Reading an antibody interface with a Streptomyces PTS EIIB protein

An aspartate on a short helix, ringed by antibody side chains, marks this site on the target, a PTS EIIB type-1 domain-containing protein from Streptomyces. Every structure and every verdict on binding here is computed, not measured.

The target sequence is: MPALSGEQDPGPASGEPGPDALAILRGVGGRENVTRLTHCFVRLRFRLSDPDATDLDALRAHPLVAFAVWQADELHIAPRRDLFRLFAELREALGAAGTP

The starting antibody Fv is: VH: QVQLVQSGAEVKKPGASVKVSCKASGYTFTSNNMHWVRQAPGQGLEWIGYIGPGSGSTYYNQKFKNRVTMTRDTSTSTAYMELSRLRSEDTAVYYCARRTHSRKLPSPLIDIWGQGTTLTVSS VL: DIQMTQSPSSLSASVGDRVTITCKASQSVSYEDIHLLNWYQQKPGKAPKLLIYAASTLQSGVPSRFSGSGSGTDFTLTISPVQAEDFATYYCQQDLSYPLTFGAGTKLELK

Predicted structure:
Amino acid sequence: MPALSGEQDPGPASGEPGPDALAILRGVGGRENVTRLTHCFVRLRFRLSDPDATDLDALRAHPLVAFAVWQADELHIAPRRDLFRLFAELREALGAAGTP
Amino acid sequence: QVQLVQSGAEVKKPGASVKVSCKASGYTFTSNNMHWVRQAPGQGLEWIGYIGPGSGSTYYNQKFKNRVTMTRDTSTSTAYMELSRLRSEDTAVYYCARRTHSRKLPSPLIDIWGQGTTLTVSS
Amino acid sequence: DIQMTQSPSSLSASVGDRVTITCKASQSVSYEDIHLLNWYQQKPGKAPKLLIYAASTLQSGVPSRFSGSGSGTDFTLTISPVQAEDFATYYCQQDLSYPLTFGAGTKLELK
């Protein structure tokens, strides 16, 4: 049986990225396609093993995505908000898959 | 040689539906999203939406909300666009167009277009 | 939605002329040095044909008498010298955000 840790509800879904982060992962070709993820203040930056596995239309159609473009062999995705939360969720999902 | 060949002209009455086909050849059909664009007589071009032919995922311009359905048949490399509850202002030429997926460009291009399918909606 | 405004709506020219068509976006379609602005040529009864992408890059097979320039919200297509086969309608198109949108077109006619 699950252990009780005091007064509380479990938080949000444990161990899984939220639906926005999942949509980004699908659009970049899946967790296994990501070889490097970094960010700046405005952009997520993905280096991918198979760039042809991306779906830029799907990324651009997502309400949280302001733009998605290729630059310098990276896929740059600018979310309209929540950059650091999305990065943290993505990094955790990629760490679970063994991506550095 | 990449080619998109569309079904023939259609004449419909208001309230009816139309289903336009777009048969692809010369490339792997499931590798590229298929976009649909229309052009009313004497007017400019209007984007309708796209379908991912591998996944079947769709995204529609909200202007066509609840009236458009895009499908495909991967066994015949054919995309379809169905428009329902037709009005006279739906009279237009309807184009399918392929989006490339090369990452050498900042954005993949819509590079190959079908020949167009003329729809006339009149009472 | 990003509105694309072309001008002029039509113009007349002779073979050998230099013509310039402008396109203004209601908001920037540029990201740093990347410009998500395309130009299409359409002849009567035919599908549009891509001429220029990324504001200034010629599509394969497009003659060098076509050129594009601009950034942000303001873009220009230039044809110099105009040839007989260039009489057509020209559309700009932004590819930054959905819905994808086109200008209303510029018809180039023989004087």

Numbering runs sequentially along each chain and follows no antibody scheme. Antibody residues are marked VH or VL, and unmarked residues belong to the target.

The aspartate is D57, which initially meets VH N33, VH H35, VH Y50, VH R99 and VL Y98. Further along the helix, R60 pairs with VL D95, while F67 and V69 lie on a strand facing CDR-L1. Each design makes one mutation in the incumbent, the best design so far, and is compared with it.

What does VH Y50→P do in CDR-H2? The calculation is about indifferent, and the starting design remains the incumbent. Tyrosine hydrogen bonds to the backbone of D57 and A58, whereas proline keeps only the packing against D57. New contacts may compensate: VL Y98 bonds to the D57 backbone, and VH R103 forms a salt bridge with D52.

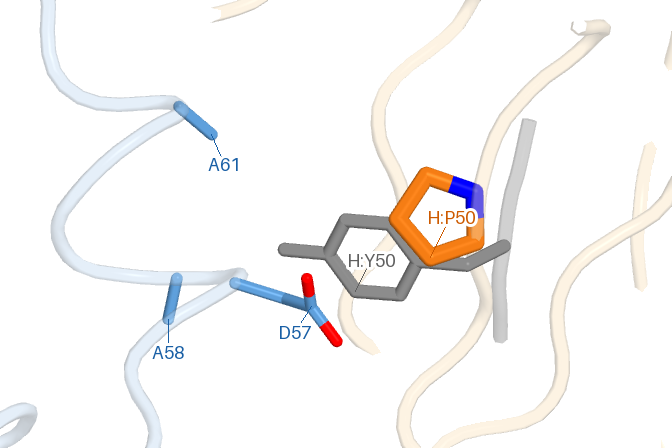
VH Y50→P near D57, A58 and A61, with the old side chain gray, the new one orange and target residues blue. The close-ups each come from a single predicted structure, whose polar contacts are dashed; the text goes by what most predictions agree on, which may be fewer bonds.

How does VH N33→L fare in CDR-H1? It underperforms in silico and is dropped. Asparagine hydrogen bonds to D55 and D57, and the leucine design cannot be placed reliably on the target. Leucine is similar in size but its side chain donates no hydrogen bonds, which probably leaves these aspartates short of a partner.

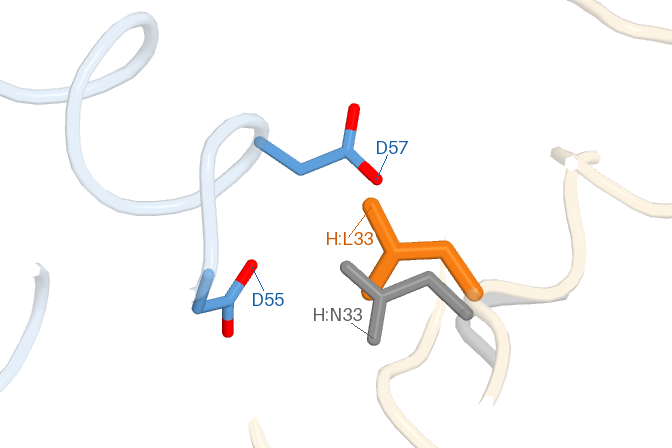
VH N33→L overlaid on the incumbent's pose, beside D55 and D57.

What about VH P108→L in CDR-H3? The design comes out about level in silico, so proline stays. Leucine extends proline's contact with L56 to D57, but W70 loses its packing with VH R103 and its backbone hydrogen bond with VH P106. Gain and loss may cancel.

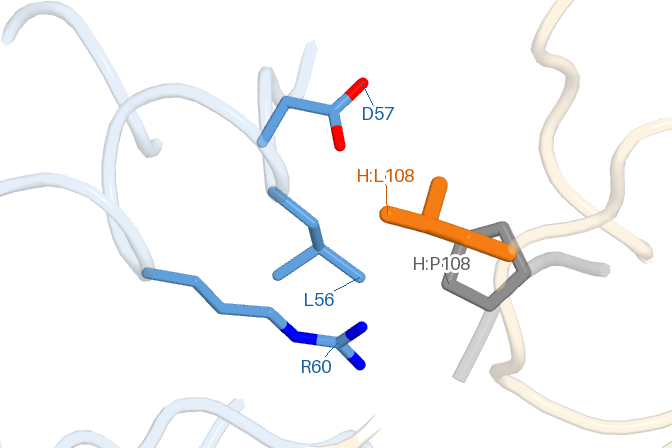
VH P108→L with target L56, D57 and R60.

Does VH N33→D change the picture? It is strongly disfavored by the calculation and is set aside. No dependable pose emerges, so the explanation is inferred: an amide that bonds to D55 and D57 becomes a carboxylate that should repel both. That would also explain why aspartate fares worse than leucine.

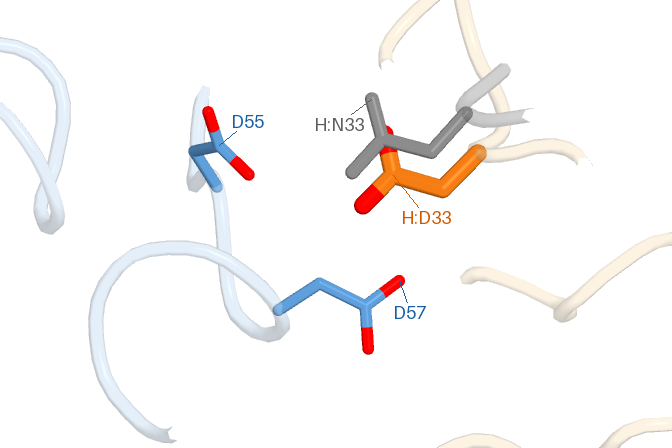
VH N33→D next to target D55 and D57.

Where does VH P108→Y land? It roughly ties the incumbent in silico and is not kept. Tyrosine rests against L56 and D57 and hydrogen bonds to their backbones, but the same W70 contacts disappear, along with the bond from VH S107 to R60. Both larger side chains seem to buy local contacts at their neighbors' expense.

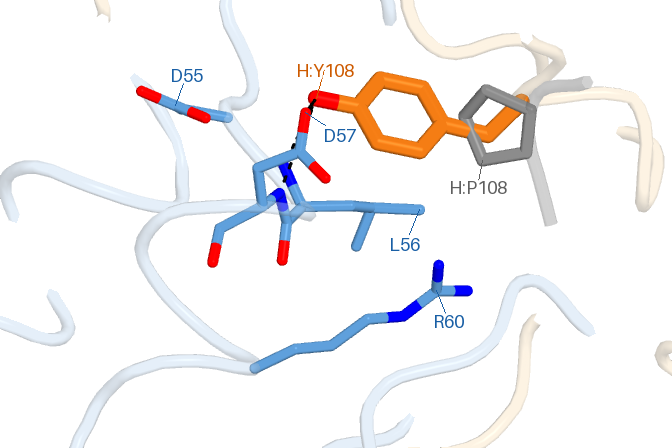
VH P108→Y among target D55, L56, D57 and R60.

What follows from VL D95→Q in CDR-L3? The design underperforms badly in silico, and aspartate stays. In the incumbent, this residue holds R60 through a salt bridge and a backbone hydrogen bond, while the glutamine design has no trustworthy pose. Losing the negative charge opposite R60 is the likely cause.

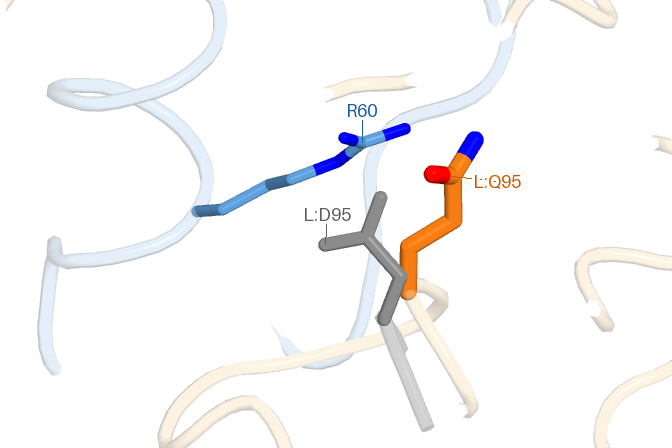
VL D95→Q beside target R60.

And VH R99→E, in CDR-H3? The calculation disfavors it heavily, leaving the incumbent in place. Arginine lies against D57 and forms a salt bridge with it, despite the nearby positive charge of R60. The glutamate design's placement is uncertain, but repulsion from D57 presumably outweighs any attraction to R60.

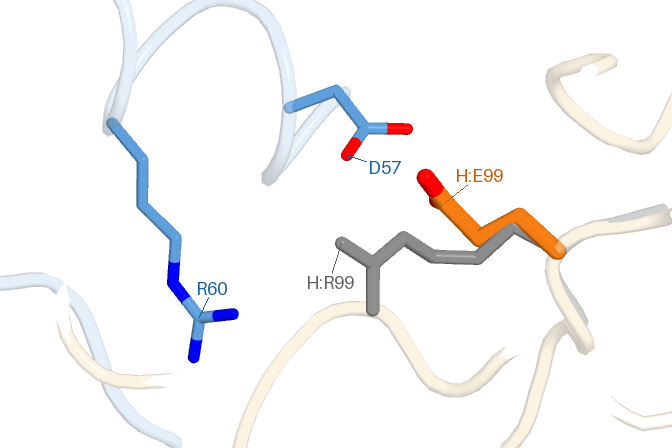
VH R99→E overlaid on the incumbent's pose, with D57 and R60.

How does VL L96→R in CDR-L3 compare? It outperforms the starting design in silico and becomes the incumbent. Arginine preserves leucine's packing against F67 and adds a hydrogen bond to the A66 backbone, which may more than offset its closeness to the positive R80. Elsewhere, VH H101 gains a bond to the D52 backbone and VH Y50 loses its bond to the D57 backbone.

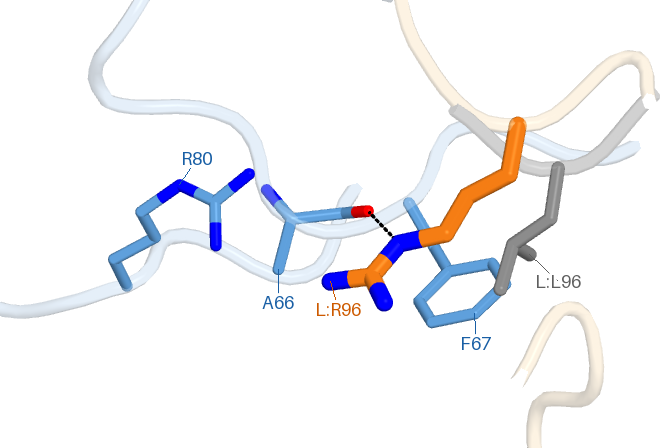
VL L96→R with target A66, F67 and R80.

What happens with VH R99→S on this background? It underperforms by a wide margin in silico and is discarded. Serine hydrogen bonds to D57, but the salt bridge and packing are gone, as are the bonds from VH H35 to D57 and from VH S107 to R60. Added contacts from VH Y50 and VH P108 do not rescue it, suggesting that a neutral donor cannot replace arginine's charge and reach.

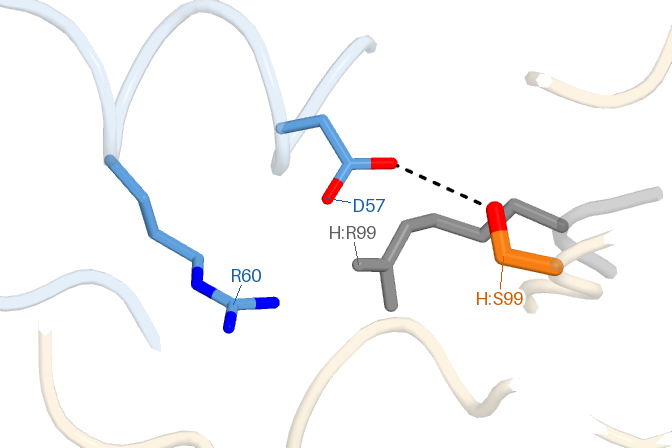
VH R99→S near target D57 and R60.

How does the calculation treat VL E32→D in CDR-L1? It shows no real preference, so glutamate remains. Either acid forms a salt bridge with R43 on a target loop, and the pairing apparently tolerates the shorter side chain.

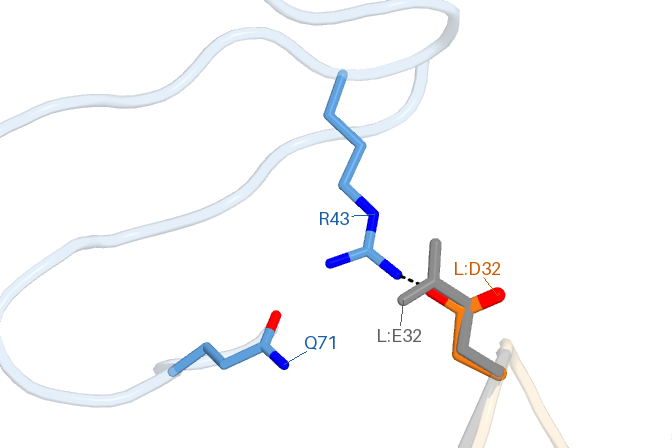
VL E32→D with target R43 and Q71.

What comes of VL I34→Y, also in CDR-L1? It is favored by the calculation and joins VL R96 in the incumbent. Isoleucine touches V69 and Q71, whereas tyrosine covers F67 and V69 and hydrogen bonds to Q71. A ring with a polar tip plausibly suits a hydrophobic patch bordered by an amide. Meanwhile, VL L36 loses contact with V69, and VH H101 shifts its bond from the backbone of D52 to that of T54.

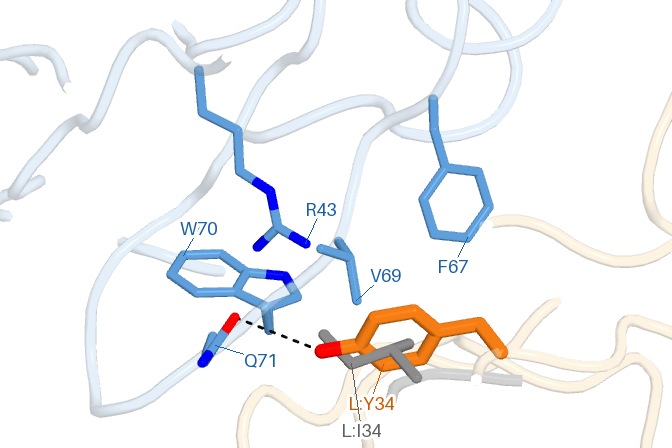
VL I34→Y among target F67, V69, W70 and Q71.

Where does VH R99→N stand? It is sharply disfavored by the calculation, and arginine is retained. The model finds no convincing arrangement to replace the one in which arginine pairs with D57. Together with glutamate and serine, asparagine points to a need for a long, positive side chain here.

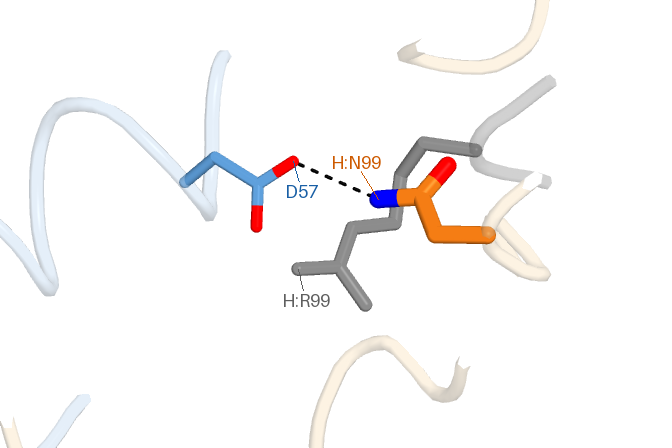
VH R99→N beside target D57.

What is the effect of VL L36→H in CDR-L1? In silico it falls far behind the incumbent and goes no further. Leucine sits against F67, and the histidine design's contacts cannot be assigned with confidence. A rigid, more polar ring may fit poorly into this hydrophobic contact.

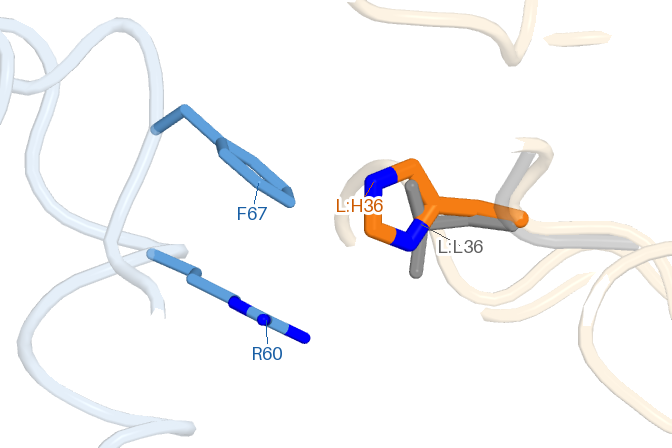
VL L36→H overlaid on the incumbent's pose, near R60 and F67.

How about VL Y31→N in the same loop? This design greatly underperforms in silico, so tyrosine stays. The incumbent's ring lies against F67, and asparagine is probably too small and polar to cover that surface, though there is no reliable pose to confirm it.

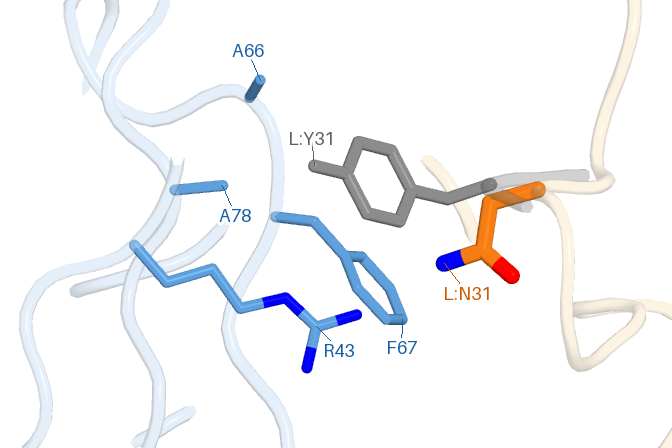
VL Y31→N overlaid on the incumbent's pose, with R43, A66, F67 and A78.

What does VH S107→T do in CDR-H3? The calculation favors it, and it is carried forward. Serine hydrogen bonds to R60, while threonine instead nestles against R60 and F67, and VH P108 also comes to touch R60. The added methyl group may fill space well enough to outweigh the lost bond. The design also drops the bond from VH H101 to T54 and brings VH R99 close to R60 again.

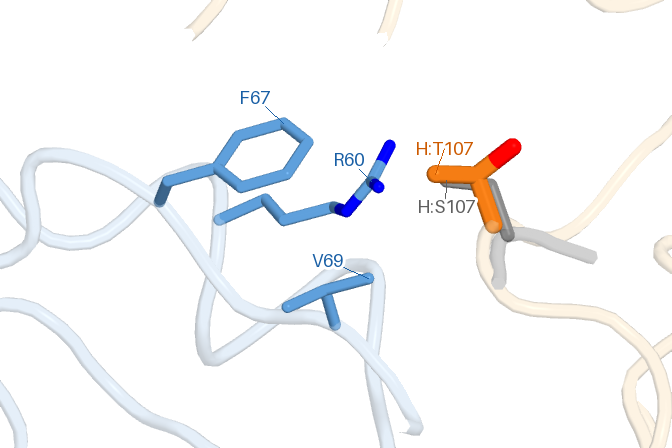
VH S107→T with target R60, F67 and V69.

And how does VH R103→I fare in that loop? It performs about equally in silico, and the incumbent stands. Both side chains lean on P51 and W70, with isoleucine also touching D73. Nonpolar contact seems to matter more than charge at this position.

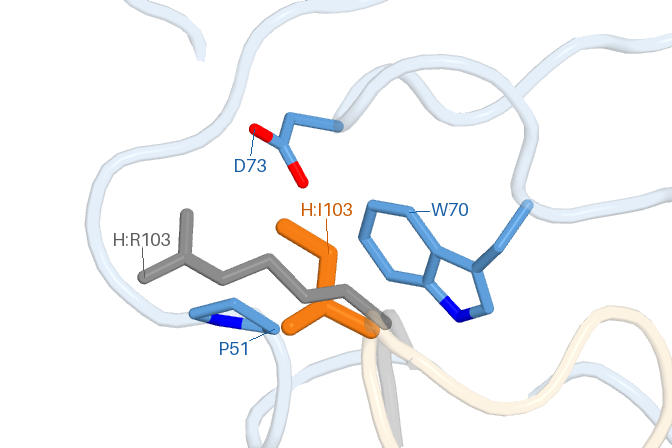
VH R103→I near target P51, W70 and D73.

The best design overall is VH S107→T / VL I34→Y / VL L96→R. It far outperforms the starting design in silico, and its interface is predicted with confidence.

Its sequence is: VH: QVQLVQSGAEVKKPGASVKVSCKASGYTFTSNNMHWVRQAPGQGLEWIGYIGPGSGSTYYNQKFKNRVTMTRDTSTSTAYMELSRLRSEDTAVYYCARRTHSRKLPTPLIDIWGQGTTLTVSS VL: DIQMTQSPSSLSASVGDRVTITCKASQSVSYEDYHLLNWYQQKPGKAPKLLIYAASTLQSGVPSRFSGSGSGTDFTLTISPVQAEDFATYYCQQDRSYPLTFGAGTKLELK

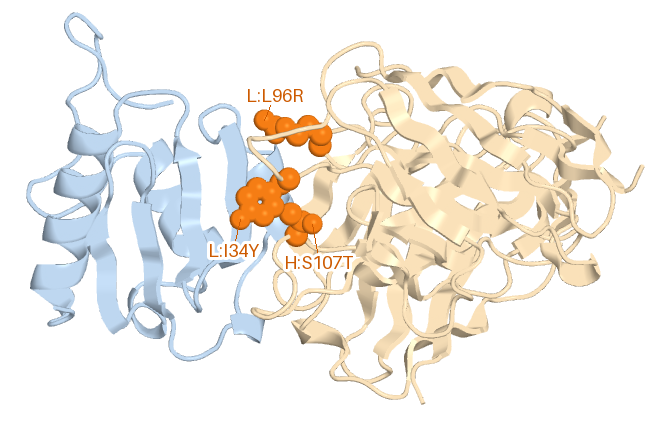
The final complex, with the target pale blue, the antibody pale orange and side chains that differ from the start as orange spheres.

Against this target, the predictions favor a binder that surrounds D57 with hydrogen bond donors and a positive charge. That means arginine at VH 99 and asparagine at VH 33, supported by VH H35 and VL Y98. Aspartate is also preferred to glutamine at VL 95, although its initial salt bridge with R60 does not appear in the final model.

Around F67 and V69, the predictions favor hydrophobic cover from VL Y31, VL Y34, VL L36 and VH T107, with polar tips reaching Q71 from VL Y34 and the A66 backbone from VL R96. There is more latitude at VH 50, VH 103 and VH 108, and either acid serves at VL 32. The changes to avoid, by these calculations, are an acid facing D57, a nonpolar residue at VH 33, a short neutral one at VH 99, and more polar replacements for VL Y31 or VL L36.